The target is the DNA-binding transcriptional repressor AcrR from Dorea, possibly a single domain of it.

Target sequence: MKTKNEKLRIALLNAGKNEFLAHGYRAVSIRNIATKAGATTGAIYVYFENKEGLFHALVKDTAQELLAFWRQMAARSTRIVRNGCGYVL

Starting minibinder sequence: DDDEEVEELEGEFFDVFIEVVVLLGEGKYDTAEDAVKEAIDELEEEEGEDDEEVRELIALARVILGNLREVSEKKPELIRLLVQLIRKARQ

Modelled complex:
């Protein structure tokens, strides 16, 4: 896929996560995040526009992972749908 | 159409979701359940005509309501991570 690099986006998010947790939002620089991810600061600007955008994407991706797990639990408990297939939302 | 109104509702729902996660991280399960129930009531009052996006948010909120404790017990690391990220944003 010539125009998509989801692996790089994920690497930037993981590096950003480690930096934000270690130093707090204010102290983190996108240069350090890019260096830790093996990328340029330009990659951060392309995918996230700025530090705030990267942080928001990290929070949203983490929230979506938790929500996906909730959906899996609901399919098992069948409060909404009780069948062998469950449902996909 | 009302795409901008739906995006505003999704933003408000996300704020409630974040509040619920913080409450779960604090072990306040009854308070978290109340917050989700209130969010469902508000979404149902805003569900006017055939608004598919609002129905999807209500369905997701009911899924969250039905599984708050079990998810908290099975994925405490995700809840902790979100709580830490939210708190680090203040620093």
């Amino acid at each position: 896929m010539k125009t998509k690099n989801e692996k790089l986006r994920i690497a930037l998010l993981n590096a950003g996560k480690n930096e934000f947790l270690a130093h707090g939002y204010r102290a983190v620089s996108i240069r350090n995040i890019a260096t830790k991810a093996g990328a340029t600061t330009g990659a951060i600007y392309v995918y996230f526009e700025n530090k705030e955008g990267l942080f928001h994407a990290l929070v949203k991706d983490t929230a979506q992972e938790l929500l996906a797990f909730w959906r899996q639990m609901a399919a098992r408990s069948t409060r909404i749908v009780r069948n062998g297939c469950g449902y996909v939302l | 159409d009302d795409d901008e109104e739906v995006e505003e509702l999704e933003g408000e729902f996300f704020d409630v979701f974040i509040e619920v996660v913080v409450l779960l991280g604090e072990g306040k399960y009854d308070t978290a359940e109340d917050a989700v129930k209130e969010a469902i009531d508000e979404l149902e009052e805003e569900e006017g005509e055939d608004d598919e996006e609002v129905r999807e948010l209500i369905a997701l909120a009911r899924v969250i309501l039905g599984n708050l404790r079990e998810v908290s017990e099975k994925k405490p690391e995700l809840i902790r991570l979100l709580v830490q990220l939210i708190r680090k944003a203040r620093q």

All structures and changes in binding described here are computed, and none has been checked by experiment.

## Variant 1: K75M

Binder K75, in the loop between helices 3 and 4, rests against target F69. With methionine here, the design is a poorer predicted binder, and the starting sequence remains the template. The variant cannot be placed reliably on the target, so there are no contacts to explain the loss.

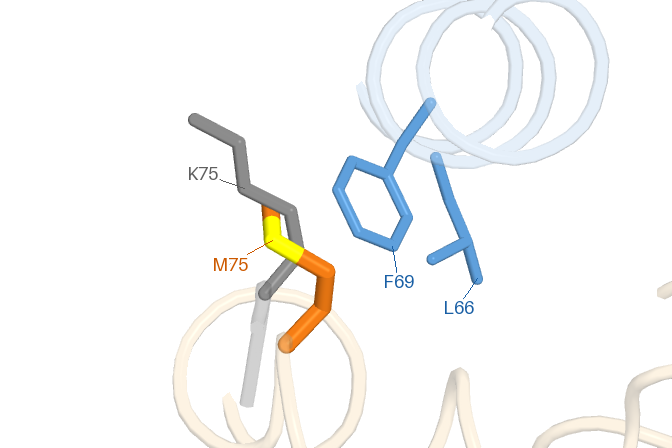
K75M near target L66 and F69, with the old side chain in gray, the new one in orange and target residues in blue. Here and below, any dashes link polar atoms that lie close in one sampled model; the text goes by what most predictions agree on, which may be fewer bonds.

## Variant 2: A89G

Near the end of binder helix 4, A89 lies against target F55. Removing its methyl group is predicted to be beneficial, and the variant becomes the template. G89 only grazes target Y25 and F55, and binder L85 loses contact with F55. Glycine may let the helix end settle more easily, although the contacts show no clear source for the gain.

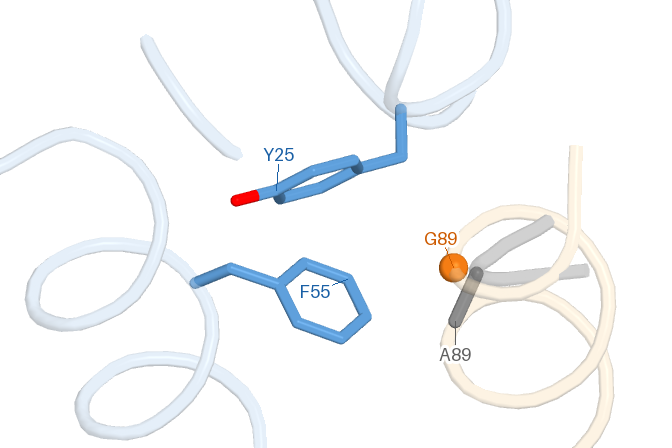
A89G with target Y25 and F55.

## Variant 3: I64V

I64, on binder helix 3, contacts target W70. The valine variant comes out ahead in the prediction and is carried forward. V64 still meets W70, while binder V21 now reaches target L66 and W70, and binder L60 also reaches W70. Binder V71 leaves target F69, and binder K74 moves away from the like charge of target R76. The shorter side chain probably lets its neighbors close around the tryptophan.

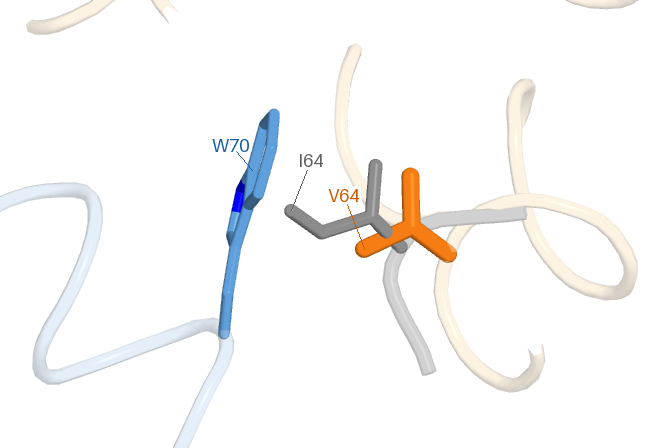
I64V with target W70, the old binder superimposed on the new pose.

## Variant 4: V63S

Binder V63, also on helix 3, sits against target A74. Serine is predicted to be deleterious, so valine stays. S63 makes only marginal contact with A74, binder V21 loses target W70, and binder V71 trades target M73 for F69. In this template, the small polar side chain apparently fails to make up for the lost nonpolar packing.

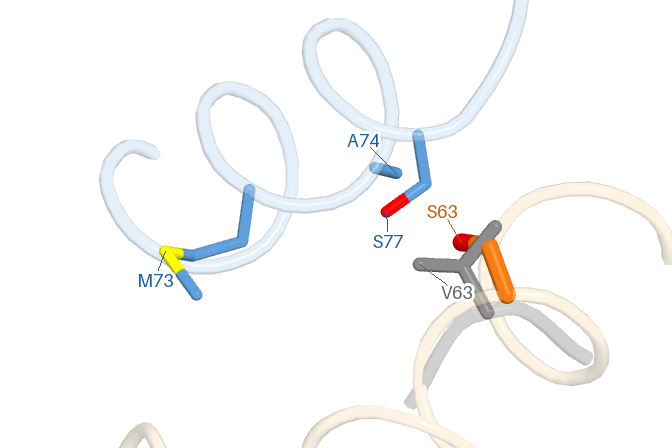
V63S with target M73, A74 and S77.

## Variant 5: F14I/V20H/Q84S/K88G

On binder helix 1, F14 contacts target A63 and V20 brushes target W70. On helix 4, Q84 skims target L21, while K88 lies against target L21 and G24 and forms a backbone-to-backbone hydrogen bond with Y25. The combined variant is a much poorer predicted binder and is dropped. It yields no dependable pose, and the loss cannot be assigned to any one replacement.

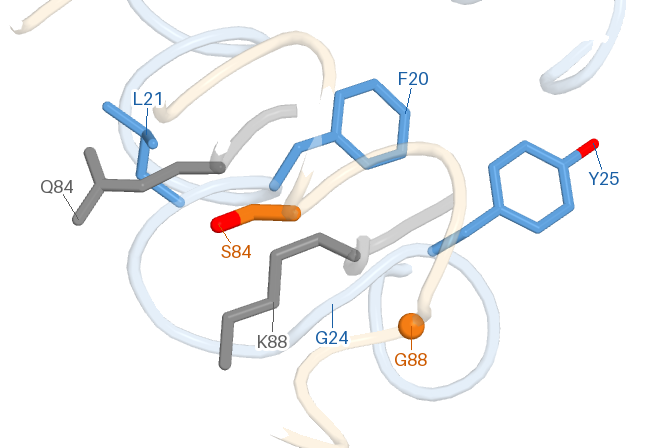
K88G and Q84S with target F20, L21, G24 and Y25.

## Variant 6: V71A

V71 of binder helix 3 contacts target W70 and M73. With alanine, the design falls behind in the prediction, and the template is unchanged. A71 touches the same residues and binder L85 gains target V59, but binder F14 loses target A63 and binder V21 loses target L66 and W70. Valine's bulk may help hold the binder at an angle that keeps helix 1 engaged.

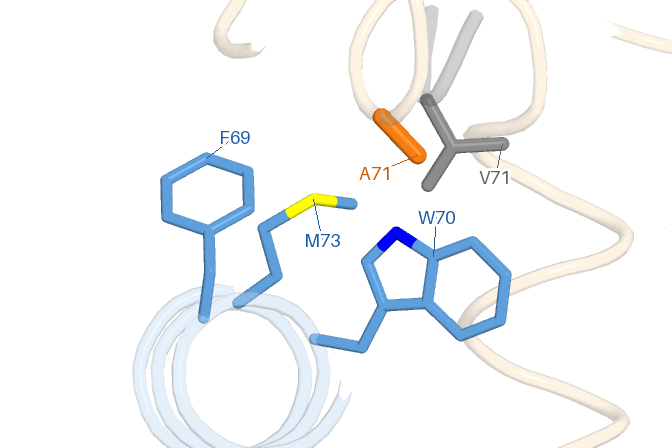
V71A with target F69, W70 and M73.

## Variant 7: I79V

Early in binder helix 4, I79 meets target L66. Shortening it to valine is predicted to be strongly deleterious, and isoleucine is retained. V79 still touches L66, and binder F14 and V71 gain target V59 and F69, respectively. However, binder V21 and L60 both lose target W70, suggesting that the cost in this template comes from looser packing around the tryptophan.

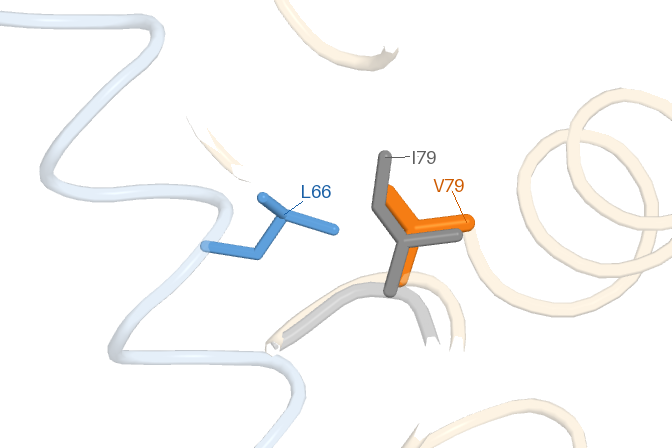
I79V with target L66.

## Variant 8: K88H

Binder K88 contacts target L21 and G24, and its backbone hydrogen-bonds to that of target Y25. The histidine variant is far inferior by the computed score and is set aside. No reliable pose emerges. A rigid ring might fit poorly where the two backbones approach, but this is conjecture.

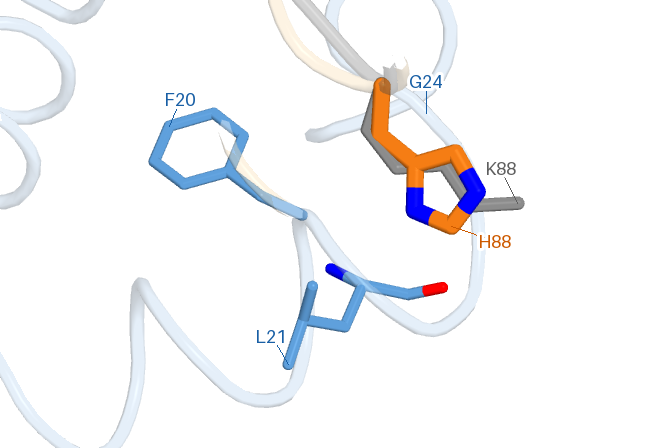
K88H with target F20, L21 and G24, the variant superimposed on the earlier design's pose.

## Variant 9: F17V/V21I/V63S/K88A

On binder helix 1, F17 spans target A63, L66, L67 and W70, and V21 contacts L66 and W70. Binder V63 meets target A74, and binder K88 touches target L21 and G24 and hydrogen-bonds to Y25. Together, the replacements give a better predicted binder, which becomes the template.

V17 retains only target L67, but I21 covers A63, L66 and W70, and binder F14 gains target K60, Q64 and L67. S63 contacts A74 and hydrogen-bonds to the backbone of W70. A88 keeps the backbone bond to Y25 without lysine's packing, and binder L81 loses target L21. Redistributing bulk along helix 1 may improve the fit, though no replacement can be credited individually. V63S was unfavorable alone, so it either benefits from the new context or is outweighed by the other changes.

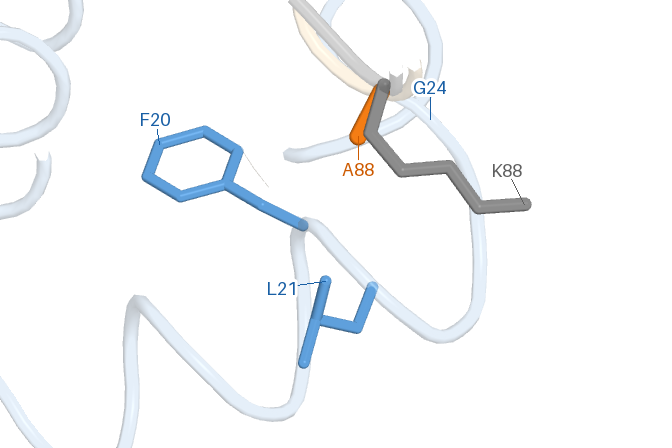
K88A with target F20, L21 and G24.

## Variant 10: E56S

E56, on binder helix 3, has no persistent contact with the target. Serine is predicted to be neutral, and the template stands. S56 is likewise uninvolved, which probably explains the tolerance. A backbone hydrogen bond appears between binder Q91 and target R26, with no evident benefit.

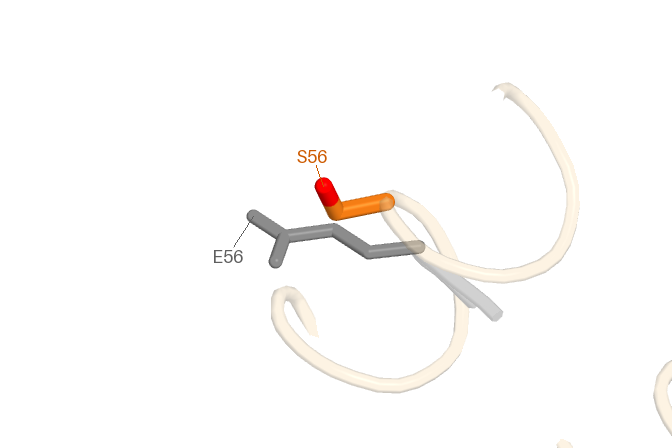
E56S, with no target residue near enough to be drawn.

## Variant 11: F14L/K37Q/G66A/K75M

Binder F14 lies across target K60, A63, Q64 and L67, and binder K75 contacts target L66 and F69. Neither K37 on helix 2 nor G66 on helix 3 consistently touches the target. This variant comes out far behind in the prediction and is not adopted. L14 loses L67 but keeps the other contacts, M75 keeps those of lysine, and Q37 and A66 remain off the interface. Binder K74 loses target F69. The missing aromatic ring may matter, as may K75M, which was unfavorable alone, but their effects are not separated.

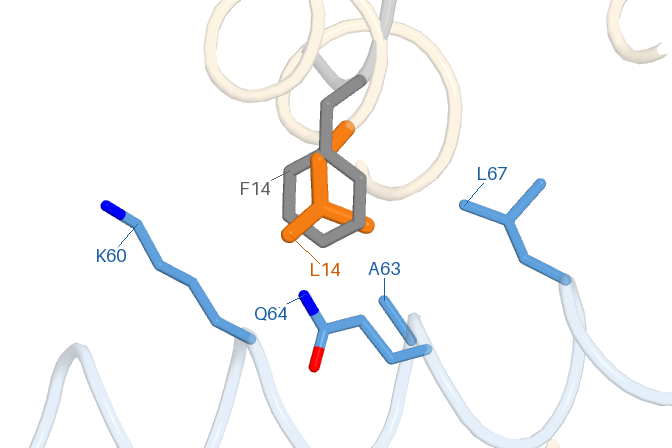
F14L with target K60, A63, Q64 and L67.

## Variant 12: L85V

L85, on binder helix 4, contacts target L21 and L58. Valine makes the design a much poorer predicted binder, so leucine stays. V85 meets target F20, F55 and V59 instead, while binder L24 loses target W70 and binder L81 loses target T62. The shorter, β-branched side chain seems to seat helix 4 differently, disturbing distant packing.

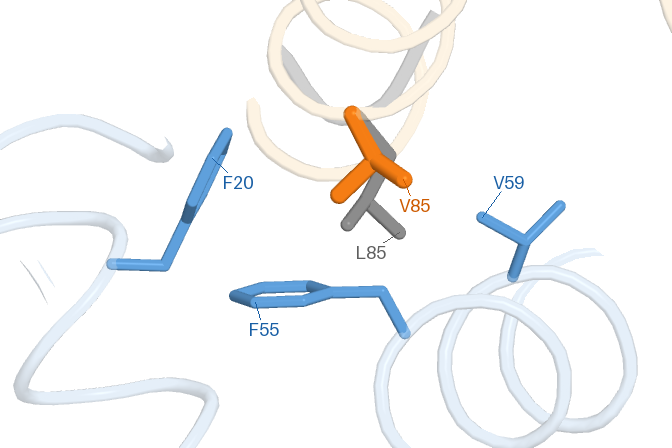
L85V with target F20, F55 and V59, the old binder superimposed on the new pose.

## Variant 13: I79V

This replacement recurs in the template from variant 9, where binder I79 still contacts target L66. This time the prediction is about level, and the template is kept. V79 retains L66, while binder I21 loses target A63 and binder E70 loses target M73. Unlike in variant 7, the contacts with target W70 survive, which may explain why the same replacement is now tolerated.

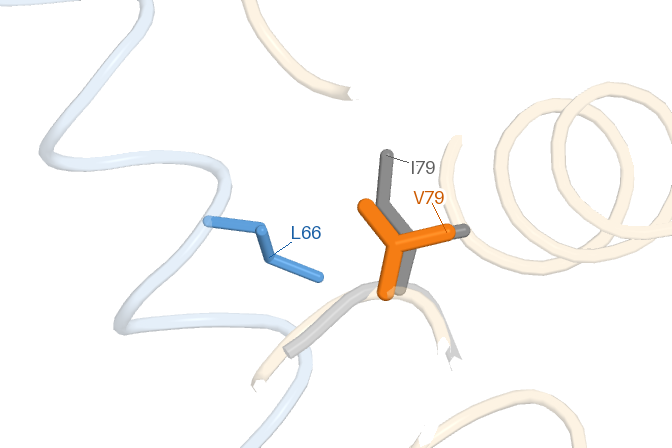
I79V with target L66.

## Variant 14: K74E

K74, at the end of binder helix 3, touches target F69 and lies near the positively charged target R76. Reversing its charge is predicted to be neutral and is not carried forward. E74 keeps F69 and removes the like-charge pairing, but forms no salt bridge with R76. Binder Q91 gains a backbone hydrogen bond to target R26, and binder E70 loses target M73. The apparent repulsion probably costs little.

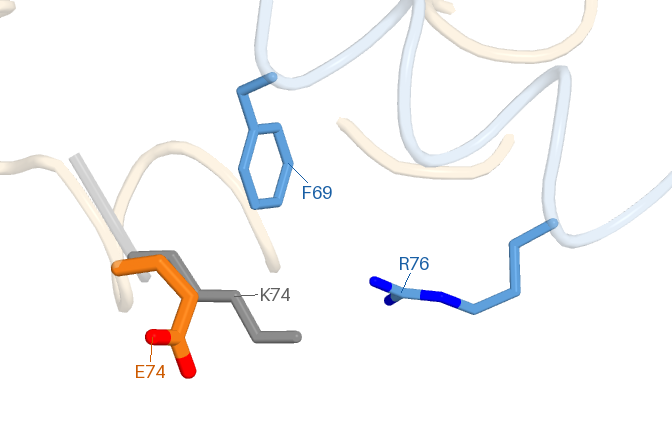
K74E with target F69 and R76.

## Variant 15: V64W

Binder V64 rests against target W70. Introducing tryptophan is predicted to be strongly deleterious, and valine is retained. W64 reaches target L67 as well as W70, but binder F14 loses target Q64 and L67, and binder I21 loses target A63. The large ring probably pushes helix 1 away, consistent with the earlier preference for valine over isoleucine.

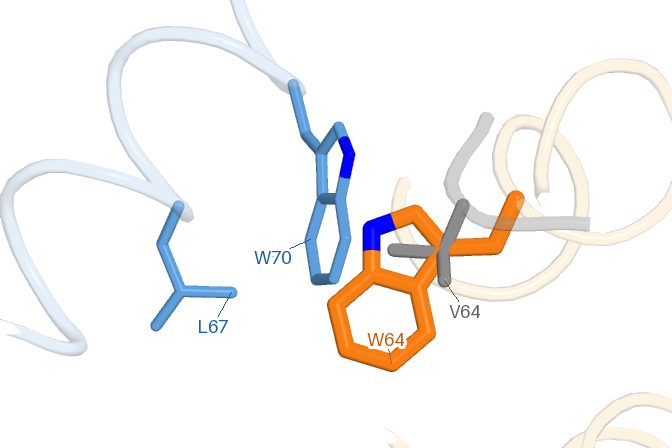
V64W with target L67 and W70.

## Variant 16: L60Y

L60, on binder helix 3, contacts target L67, W70 and R71. The tyrosine variant falls far behind in the prediction, leaving the template unchanged. Y60 keeps W70 and R71 but loses L67, and binder F14 and I21 lose the same contacts as with V64W. An aromatic ring seems too bulky here as well.

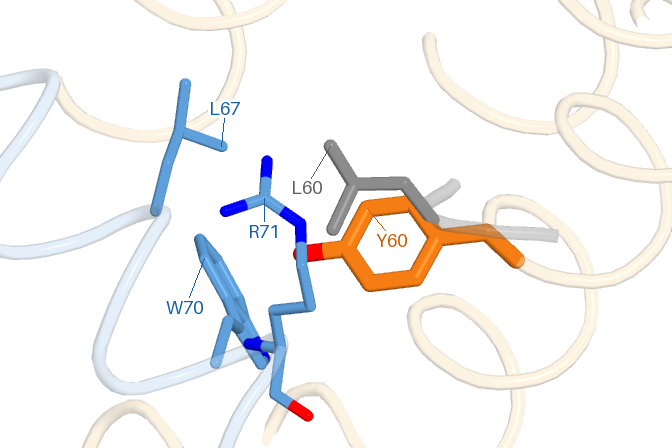
L60Y with target L67, W70 and R71.

## Final design and target preferences

The best design is variant 9, which carries F17V/V21I/V63S/I64V/K88A/A89G relative to the start. It is a far better predicted binder than the starting design, and its interface is modelled with confidence.

Final sequence: DDDEEVEELEGEFFDVVIEVIVLLGEGKYDTAEDAVKEAIDELEEEEGEDDEEVRELIALARSVLGNLREVSEKKPELIRLLVQLIRAGRQ

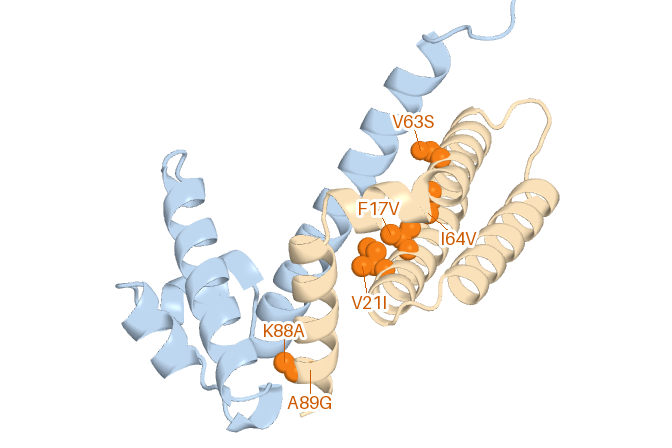
The final complex, with the target in pale blue, the binder in pale orange and side chains that differ from the start as orange spheres.

The predictions favor close, mostly aliphatic packing around target L66, L67 and W70, supplied by binder I21, L24, L60, V64 and V71. Leucine is preferred to tyrosine at position 60, valine to isoleucine or tryptophan at 64, and valine to alanine at 71. On helix 1, F14 covers target K60, A63, Q64 and L67. The neighboring V17 and I21, like S63 with its hydrogen bond to the target backbone, are supported only as part of a combination.

On binder helix 4, L78, I79, L81, L82 and L85 extend the nonpolar surface, with L85 reaching target L21 and L58. Isoleucine is the safer choice at 79, where tolerance of valine depends on the template. Small residues suit the helix end: glycine at 89 and, within the combination, alanine at 88, which preserves the backbone bond to target Y25.

The predictions argue against large rings at binder positions 60 and 64, histidine at 88, valine at 85 and methionine at 75, while the replacements tried at 56 and 74 make little difference.